The starting design is a 93-residue minibinder against a phage tail protein from Pseudomonas. Its fourth helix lies across the target's strands, while its third helix rests against neighbouring loops. All structures and binding effects described here are computed, and none has been measured.

Target sequence: MARAALNIVGKTGEKYFMDSMGGTDVDCYRKEVGVYCVTGSQGMVPYPPEDVGWGYTLHPSESRAEVETYFQDGLLTIYVTMRGAPYDLKTIITLHILVPDLPASQNPPIVSTTSAGDPQPLGDTAES

Starting design: GLEEVDYLKEEIKEYSKSPEFIKASFELLDIIKKLMLNPNDKEAYKLLEQKRLEVYQLQEKDYNIELAFIMAYINQRIFMLYVKGGRYKKYRR

Folding the sequences together gives this model.
């Protein structure tokens, strides 16, 4: 599995930039108040030991919001509450997620075209 | 690219009213620029982590939605720098 970062706009559930070391077929949407869903991921990156909130980052003005994540059957669901009630973020949440690996012939470029589009369709390229 | 650091500095100056936040954010972006040029600079990763936490704490004092978008983009770049620099262990699950 490869690592990726995805921003979700709290008001709309829209994707706001993504960067990936692997697969890029990732999308997100707002299902309902305080519920955001991500397709194409393999779940959250585990929290690193050196930082509070790794896995996701909230804007500090909304640090009182509680975030819970759930992953099953390829769907990552983000539940957000404020004082026990479902709550749409007013800002952005940054998610640190796992995605499928690309074929071994390339690092996960967002925009690599030459190494992936040649007559060697799977991992058979001249790079690295 | 590297020019995005200069662009982000201009955006931060436009929307921030906090000299302290501007200064810390510019220092953070300078560290990011160093790591984009040399992803193996171990000392720069130590500085990145310290400055990242400083800027995060200062954001609450200087909130607006445009800064939130800028900082979300910066957070995404920081995470990817850690990955590219081999600062995360491979996930096993």

Each round mutates the baseline, meaning the best design so far, and is judged against it. The starting design is the first baseline.

Round 1. What does Tyr56→Val + Glu60→Gln do in the binder's third helix?

Prediction: The predicted effect is strongly negative. Both original residues touch target Pro60, and Tyr56 also hydrogen-bonds to the backbone of target Leu58. The variant cannot be placed reliably on the target. Valine's side chain cannot make that bond, a plausible cost, although the two mutations are not separated.

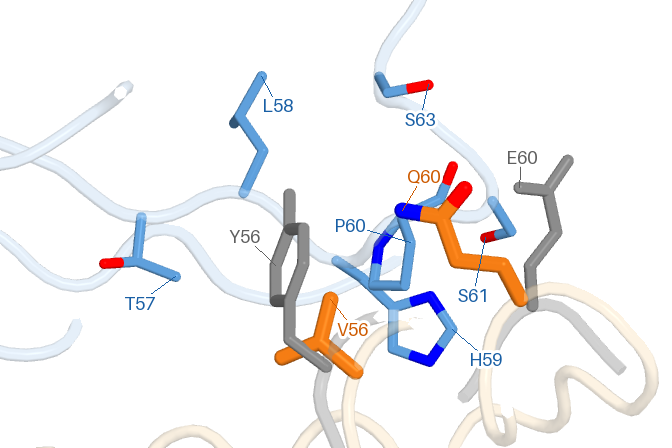
Tyr56→Val + Glu60→Gln overlaid on the baseline pose near target Leu58 and Pro60, with old side chains gray, new ones orange and target residues blue. In every panel, a dashed line is a polar contact in that particular model; some don't hold up in repeat predictions, and the text doesn't count them.

Round 2. How does the binder fare with Gln59→Glu + Phe79→Met?

Prediction: It underperforms in silico. In the baseline, Gln59 on the third helix meets target His59 and Pro60, while Phe79 on the fourth lies against target Arg3, Ala5 and His96. No dependable pose emerges, and either the added charge or the lost aromatic ring could be responsible.

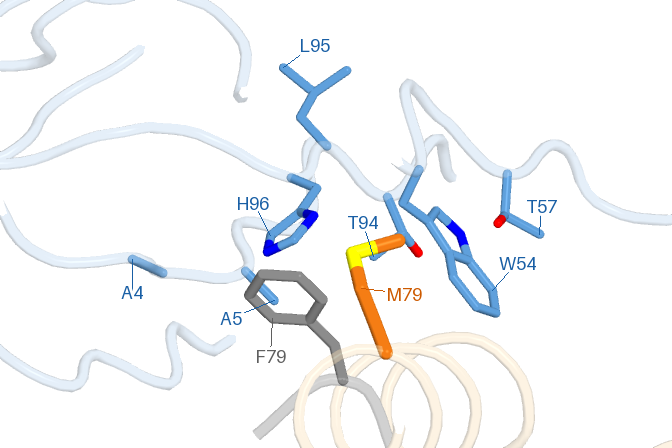
Phe79→Met beside target Ala5, Trp54 and His96.

Round 3. What follows from Met80→Asp in the binder's fourth helix?

Prediction: Predicted affinity decreases sharply. Met80 nestles against target Ala4, Asp19, Ser20 and Met21, whereas the variant's placement is uncertain. Aspartate removes a flexible nonpolar chain and probably brings a negative charge close to target Asp19, which would repel it.

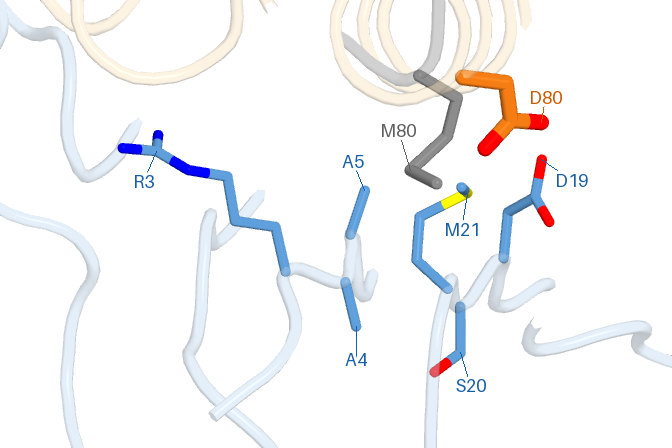
Met80→Asp superimposed on the baseline pose, with target Ala4, Asp19, Ser20 and Met21.

Round 4. How does Phe79→Gln + Tyr91→Asp compare with the baseline?

Prediction: The predicted effect is negative. Binder Tyr91 sits in a loop without lasting target contact, so suspicion falls on Phe79, whose ring covers target Arg3, Ala5 and His96. Polar glutamine may cover that patch poorly, but the variant has no trustworthy pose and neither mutation is tested alone.

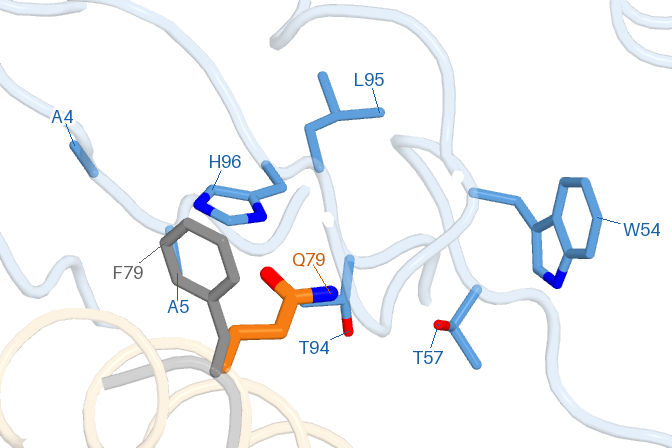
Phe79→Gln near target Ala5, Trp54 and His96.

Round 5. What happens with Gln59→Leu + Lys84→Val?

Prediction: The variant underperforms by a wide margin in silico. Binder Gln59 rests on target His59 and Pro60, and Lys84, late in the fourth helix, reaches target Met21. The new contacts cannot be established. Valine is shorter than lysine and less suited to a helix, which might matter, but leucine may contribute too.

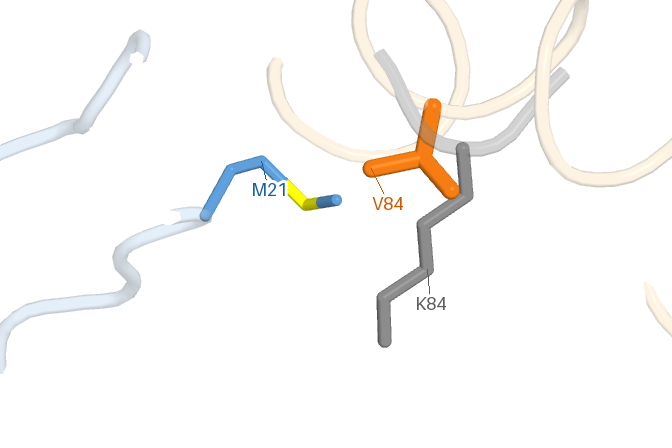
Lys84→Val next to target Met21.

Round 6. What is the effect of Tyr56→Leu + Gln59→Trp in the third helix?

Prediction: Predicted affinity decreases. The original pair lines the target loop from Leu58 to Pro60, and the variant finds no convincing position. Leucine lacks the hydroxyl for tyrosine's hydrogen bond, and bulky tryptophan may crowd the loop. Either could account for the loss.

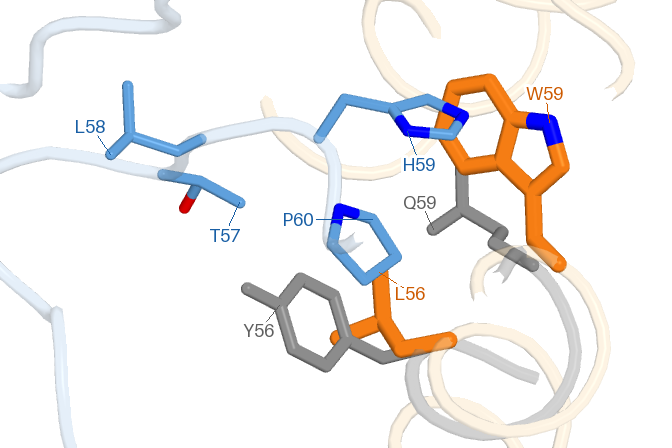
Tyr56→Leu + Gln59→Trp laid onto the baseline pose beside target Leu58, His59 and Pro60.

Round 7. Where does Gln59→Tyr + Arg77→Lys leave the design?

Prediction: It underperforms the baseline in silico. Binder Arg77, in the fourth helix, forms a salt bridge with target Asp19. Lysine preserves the charge, so a poor fit of tyrosine against target His59 and Pro60 is a reasonable guess, though there is no reliable pose to confirm it.

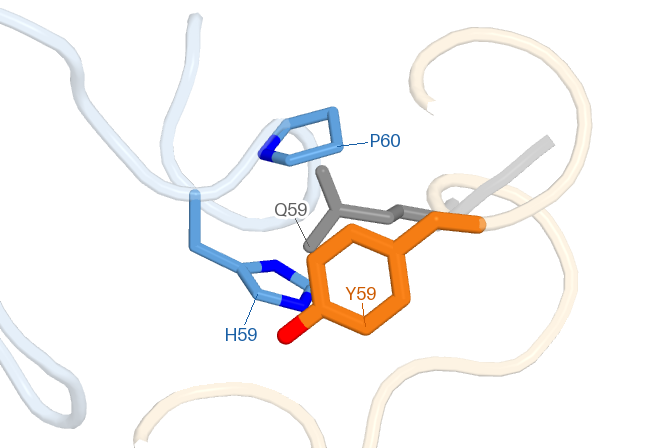
Gln59→Tyr overlaid on the baseline pose at target His59 and Pro60.

Round 8. How does the binder respond to Arg52→Lys + Ala72→Leu?

Prediction: Predicted affinity decreases greatly. Arg52 in the third helix lies on target Trp54, and Ala72 in the fourth sits against target Ile92. The variant's binding geometry is unresolved. Lysine lacks arginine's flat end group, and leucine may need more room than the alanine site offers.

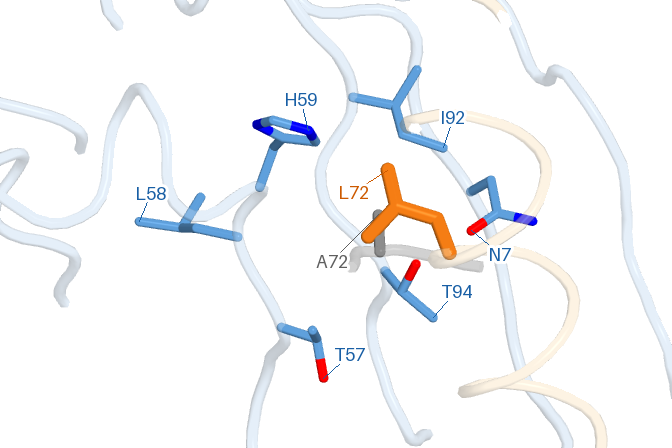
Ala72→Leu among target Asn7, His59, Ile92 and Thr94.

Round 9. What does Ala72→Tyr do by itself?

Prediction: The predicted effect is large and negative. A phenol ring replaces the small methyl group facing target Ile92, and the binder no longer settles into a clear pose. The helix probably passes too close to the strands here to admit a big side chain, which also fits round 8.

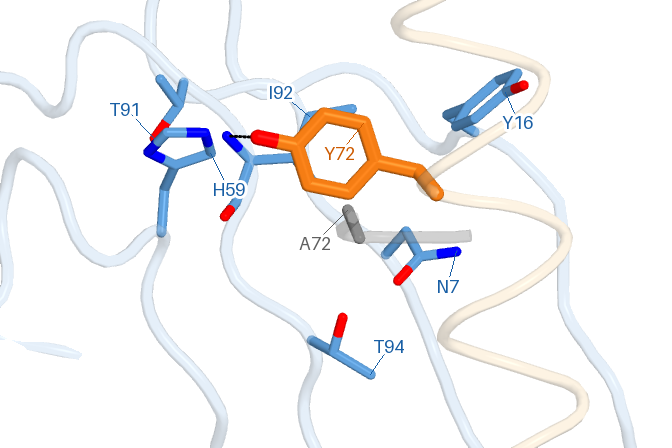
Ala72→Tyr with target Tyr16, Ile92 and Thr94.

Round 10. What comes of Phe69→Trp in the fourth helix?

Prediction: This design underperforms in silico. Binder Phe69 occupies a hydrophobic patch formed by target Val9, Tyr16 and Ile92. Tryptophan's contacts are uncertain, but its larger double ring may match the patch less well despite remaining aromatic.

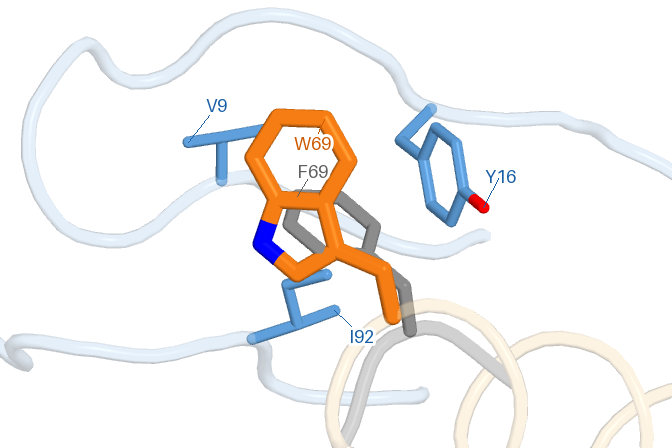
Phe69→Trp at target Val9, Tyr16 and Ile92.

Round 11. How does Arg52→Leu fare?

Prediction: Predicted affinity decreases steeply. Arginine's contact with target Trp54 gives way to a complex with no well-defined arrangement. A flat, positively charged guanidinium group can stack on a tryptophan ring, and leucine offers neither that shape nor that charge. Round 8 is compatible with this reading, though it includes another mutation.

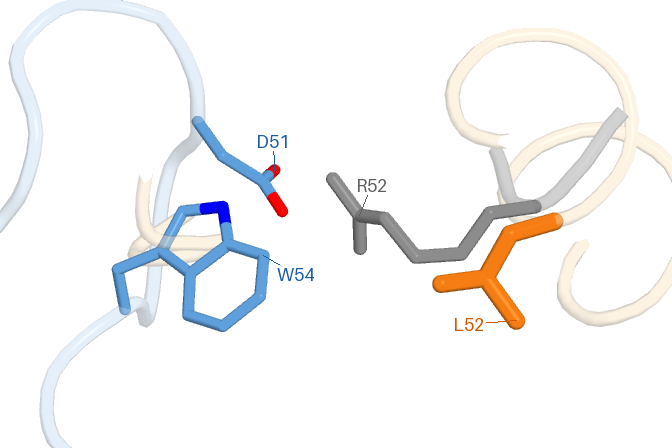
Arg52→Leu superimposed on the baseline pose near target Asp51 and Trp54.

Round 12. What does Tyr63→Ile do in the loop between the third and fourth helices?

Prediction: The predicted effect is neutral, and the mutation is not kept. Tyrosine touches target His59 and Thr91, whereas isoleucine touches target Ser61. Elsewhere, binder Phe69 gains a backbone hydrogen bond to target Tyr16, and binder Phe79 reaches target Thr94. The gains and losses appear to balance.

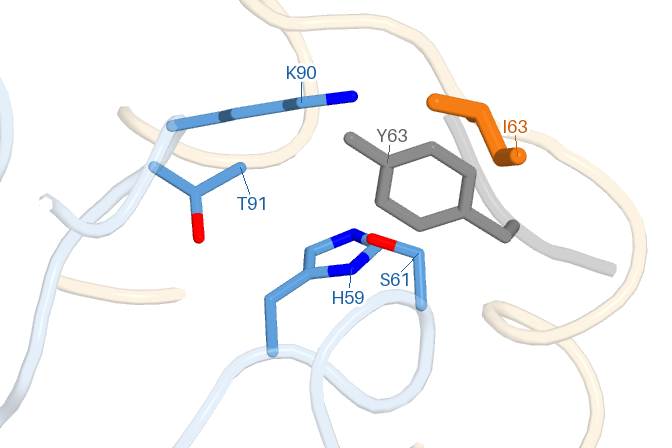
Tyr63→Ile beside target His59, Ser61 and Thr91.

Round 13. What results from Tyr73→Phe in the fourth helix?

Prediction: Predicted affinity is essentially unchanged, so the baseline stays. Either ring rests against target Phe17. This suggests that the contact relies on the aromatic ring and that tyrosine's hydroxyl adds little.

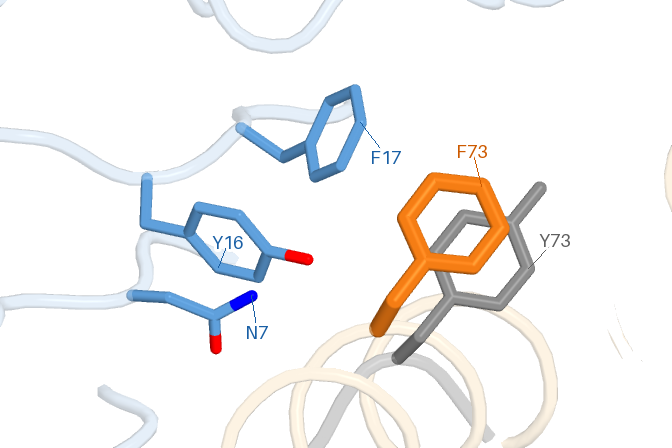
Tyr73→Phe near target Asn7, Tyr16 and Phe17.

Round 14. How does Phe69→Leu compare with the baseline?

Prediction: The predicted effect is negative. Leucine is still hydrophobic but may cover target Val9, Tyr16 and Ile92 less fully, although its position cannot be pinned down. Since larger tryptophan also underperforms, this patch seems to prefer phenylalanine's particular size and shape.

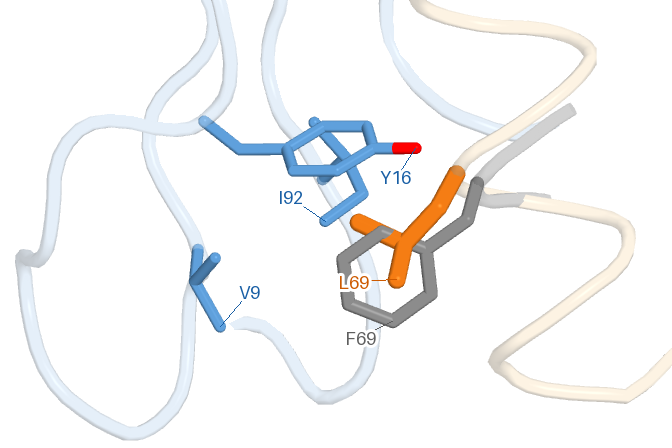
Phe69→Leu with target Val9, Tyr16 and Ile92.

Round 15. What happens with Gln76→Thr, midway along the fourth helix?

Prediction: Predicted affinity increases greatly, and this variant becomes the baseline. Glutamine touches target Ala5, Phe17, Met18 and Asp19 and hydrogen-bonds to target Asn7. Threonine keeps that bond and the contacts with Ala5 and Phe17.

The binder also shifts. Its Phe69 gains a backbone hydrogen bond to target Tyr16 and its Arg77 meets target Phe17, while its Met80 leaves target Ala4. A shorter side chain that still satisfies target Asn7 may let the helix seat better on the strands.

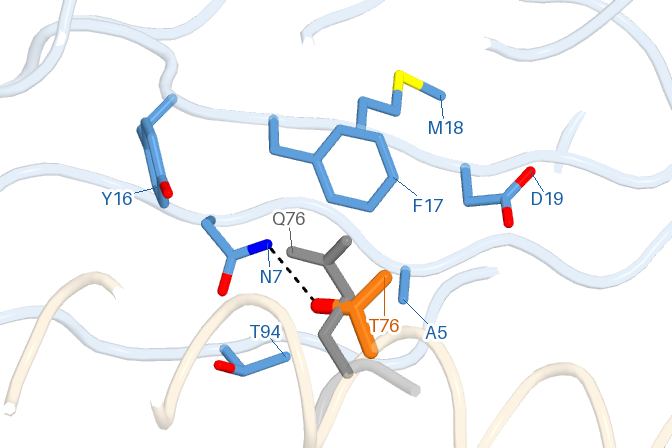
Gln76→Thr among target Ala5, Asn7, Phe17 and Asp19.

Round 16. With Thr76 in place, what does Gln59→Val + Arg77→Lys do?

Prediction: The pair outperforms the baseline in silico, and both mutations are carried forward. Valine retains the contact with target Pro60 but gives up target His59. Lysine maintains both the contact with target Phe17 and the salt bridge to target Asp19. The pose moves again, bringing binder Ala72 against target Tyr16 and returning binder Met80 to target Ala4.

Compact, nonpolar valine may suit the proline ring, but neither mutation can be credited alone. Round 7 also includes Arg77→Lys, with a different partner and baseline, so context seems to matter.

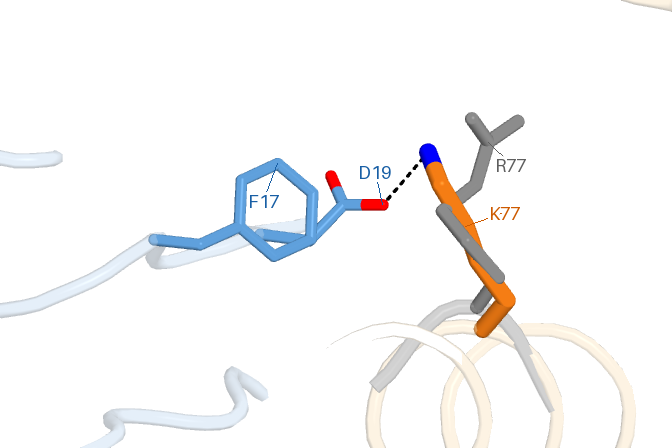
Arg77→Lys beside target Phe17 and Asp19.

Round 17. What is the effect of Glu60→Lys in the third helix?

Prediction: Predicted affinity decreases, and glutamate is retained. Lysine still touches target Pro60, while binder Phe79 gains a contact with target Ala5 and binder Val83 with target Met21. These contacts do not explain the loss, though the charge reversal may play a part.

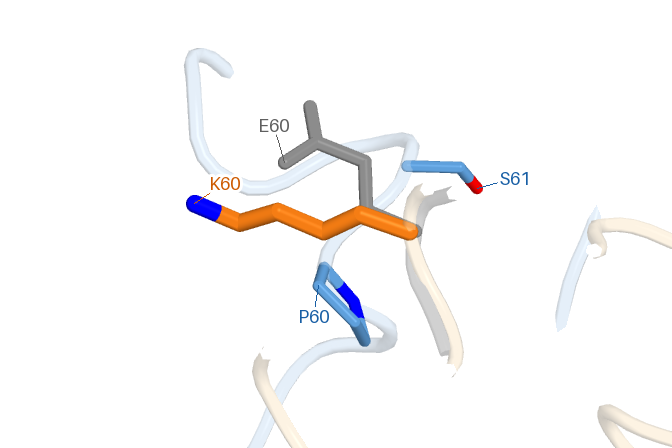
Glu60→Lys next to target Pro60 and Ser61.

The best design overall carries Gln59→Val + Gln76→Thr + Arg77→Lys. It far outperforms the starting design in silico, and its interface is modelled with confidence.

Final design: GLEEVDYLKEEIKEYSKSPEFIKASFELLDIIKKLMLNPNDKEAYKLLEQKRLEVYQLVEKDYNIELAFIMAYINTKIFMLYVKGGRYKKYRR

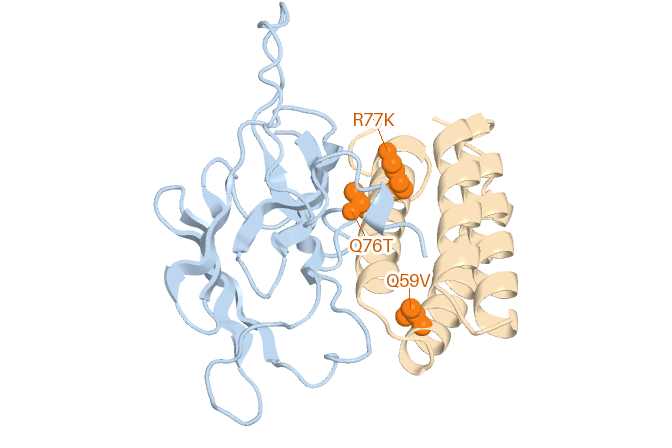
The whole final complex, with the target pale blue, the binder pale orange and the side chains of Gln59→Val + Gln76→Thr + Arg77→Lys as orange spheres.

The predictions favor a binder whose fourth helix fits closely across the target's strands. The clearest gain comes from a short polar residue, Thr76, that hydrogen-bonds to target Asn7. Around it, they favor phenylalanine at binder position 69 for target Val9, Tyr16 and Ile92, a small alanine at 72, either tyrosine or phenylalanine at 73 for target Phe17, and a positive charge at 77 for target Asp19. Farther along, nonpolar Met80 meets target Ala4 and Met21, while Phe79 ends up against a patch including target Val45, Val52, Trp54 and His96.

On the third helix, the favored residues are Arg52 against target Trp54, Tyr56 bonded to the backbone of target Leu58, and Val59 and Glu60 beside target Pro60. The evidence for binder positions 56, 59, 77 and 79 comes only from paired mutations and is less certain. The predictions argue against bulk at 72, aspartate at 80, leucine at 52, lysine at 60, and either tryptophan or leucine at 69.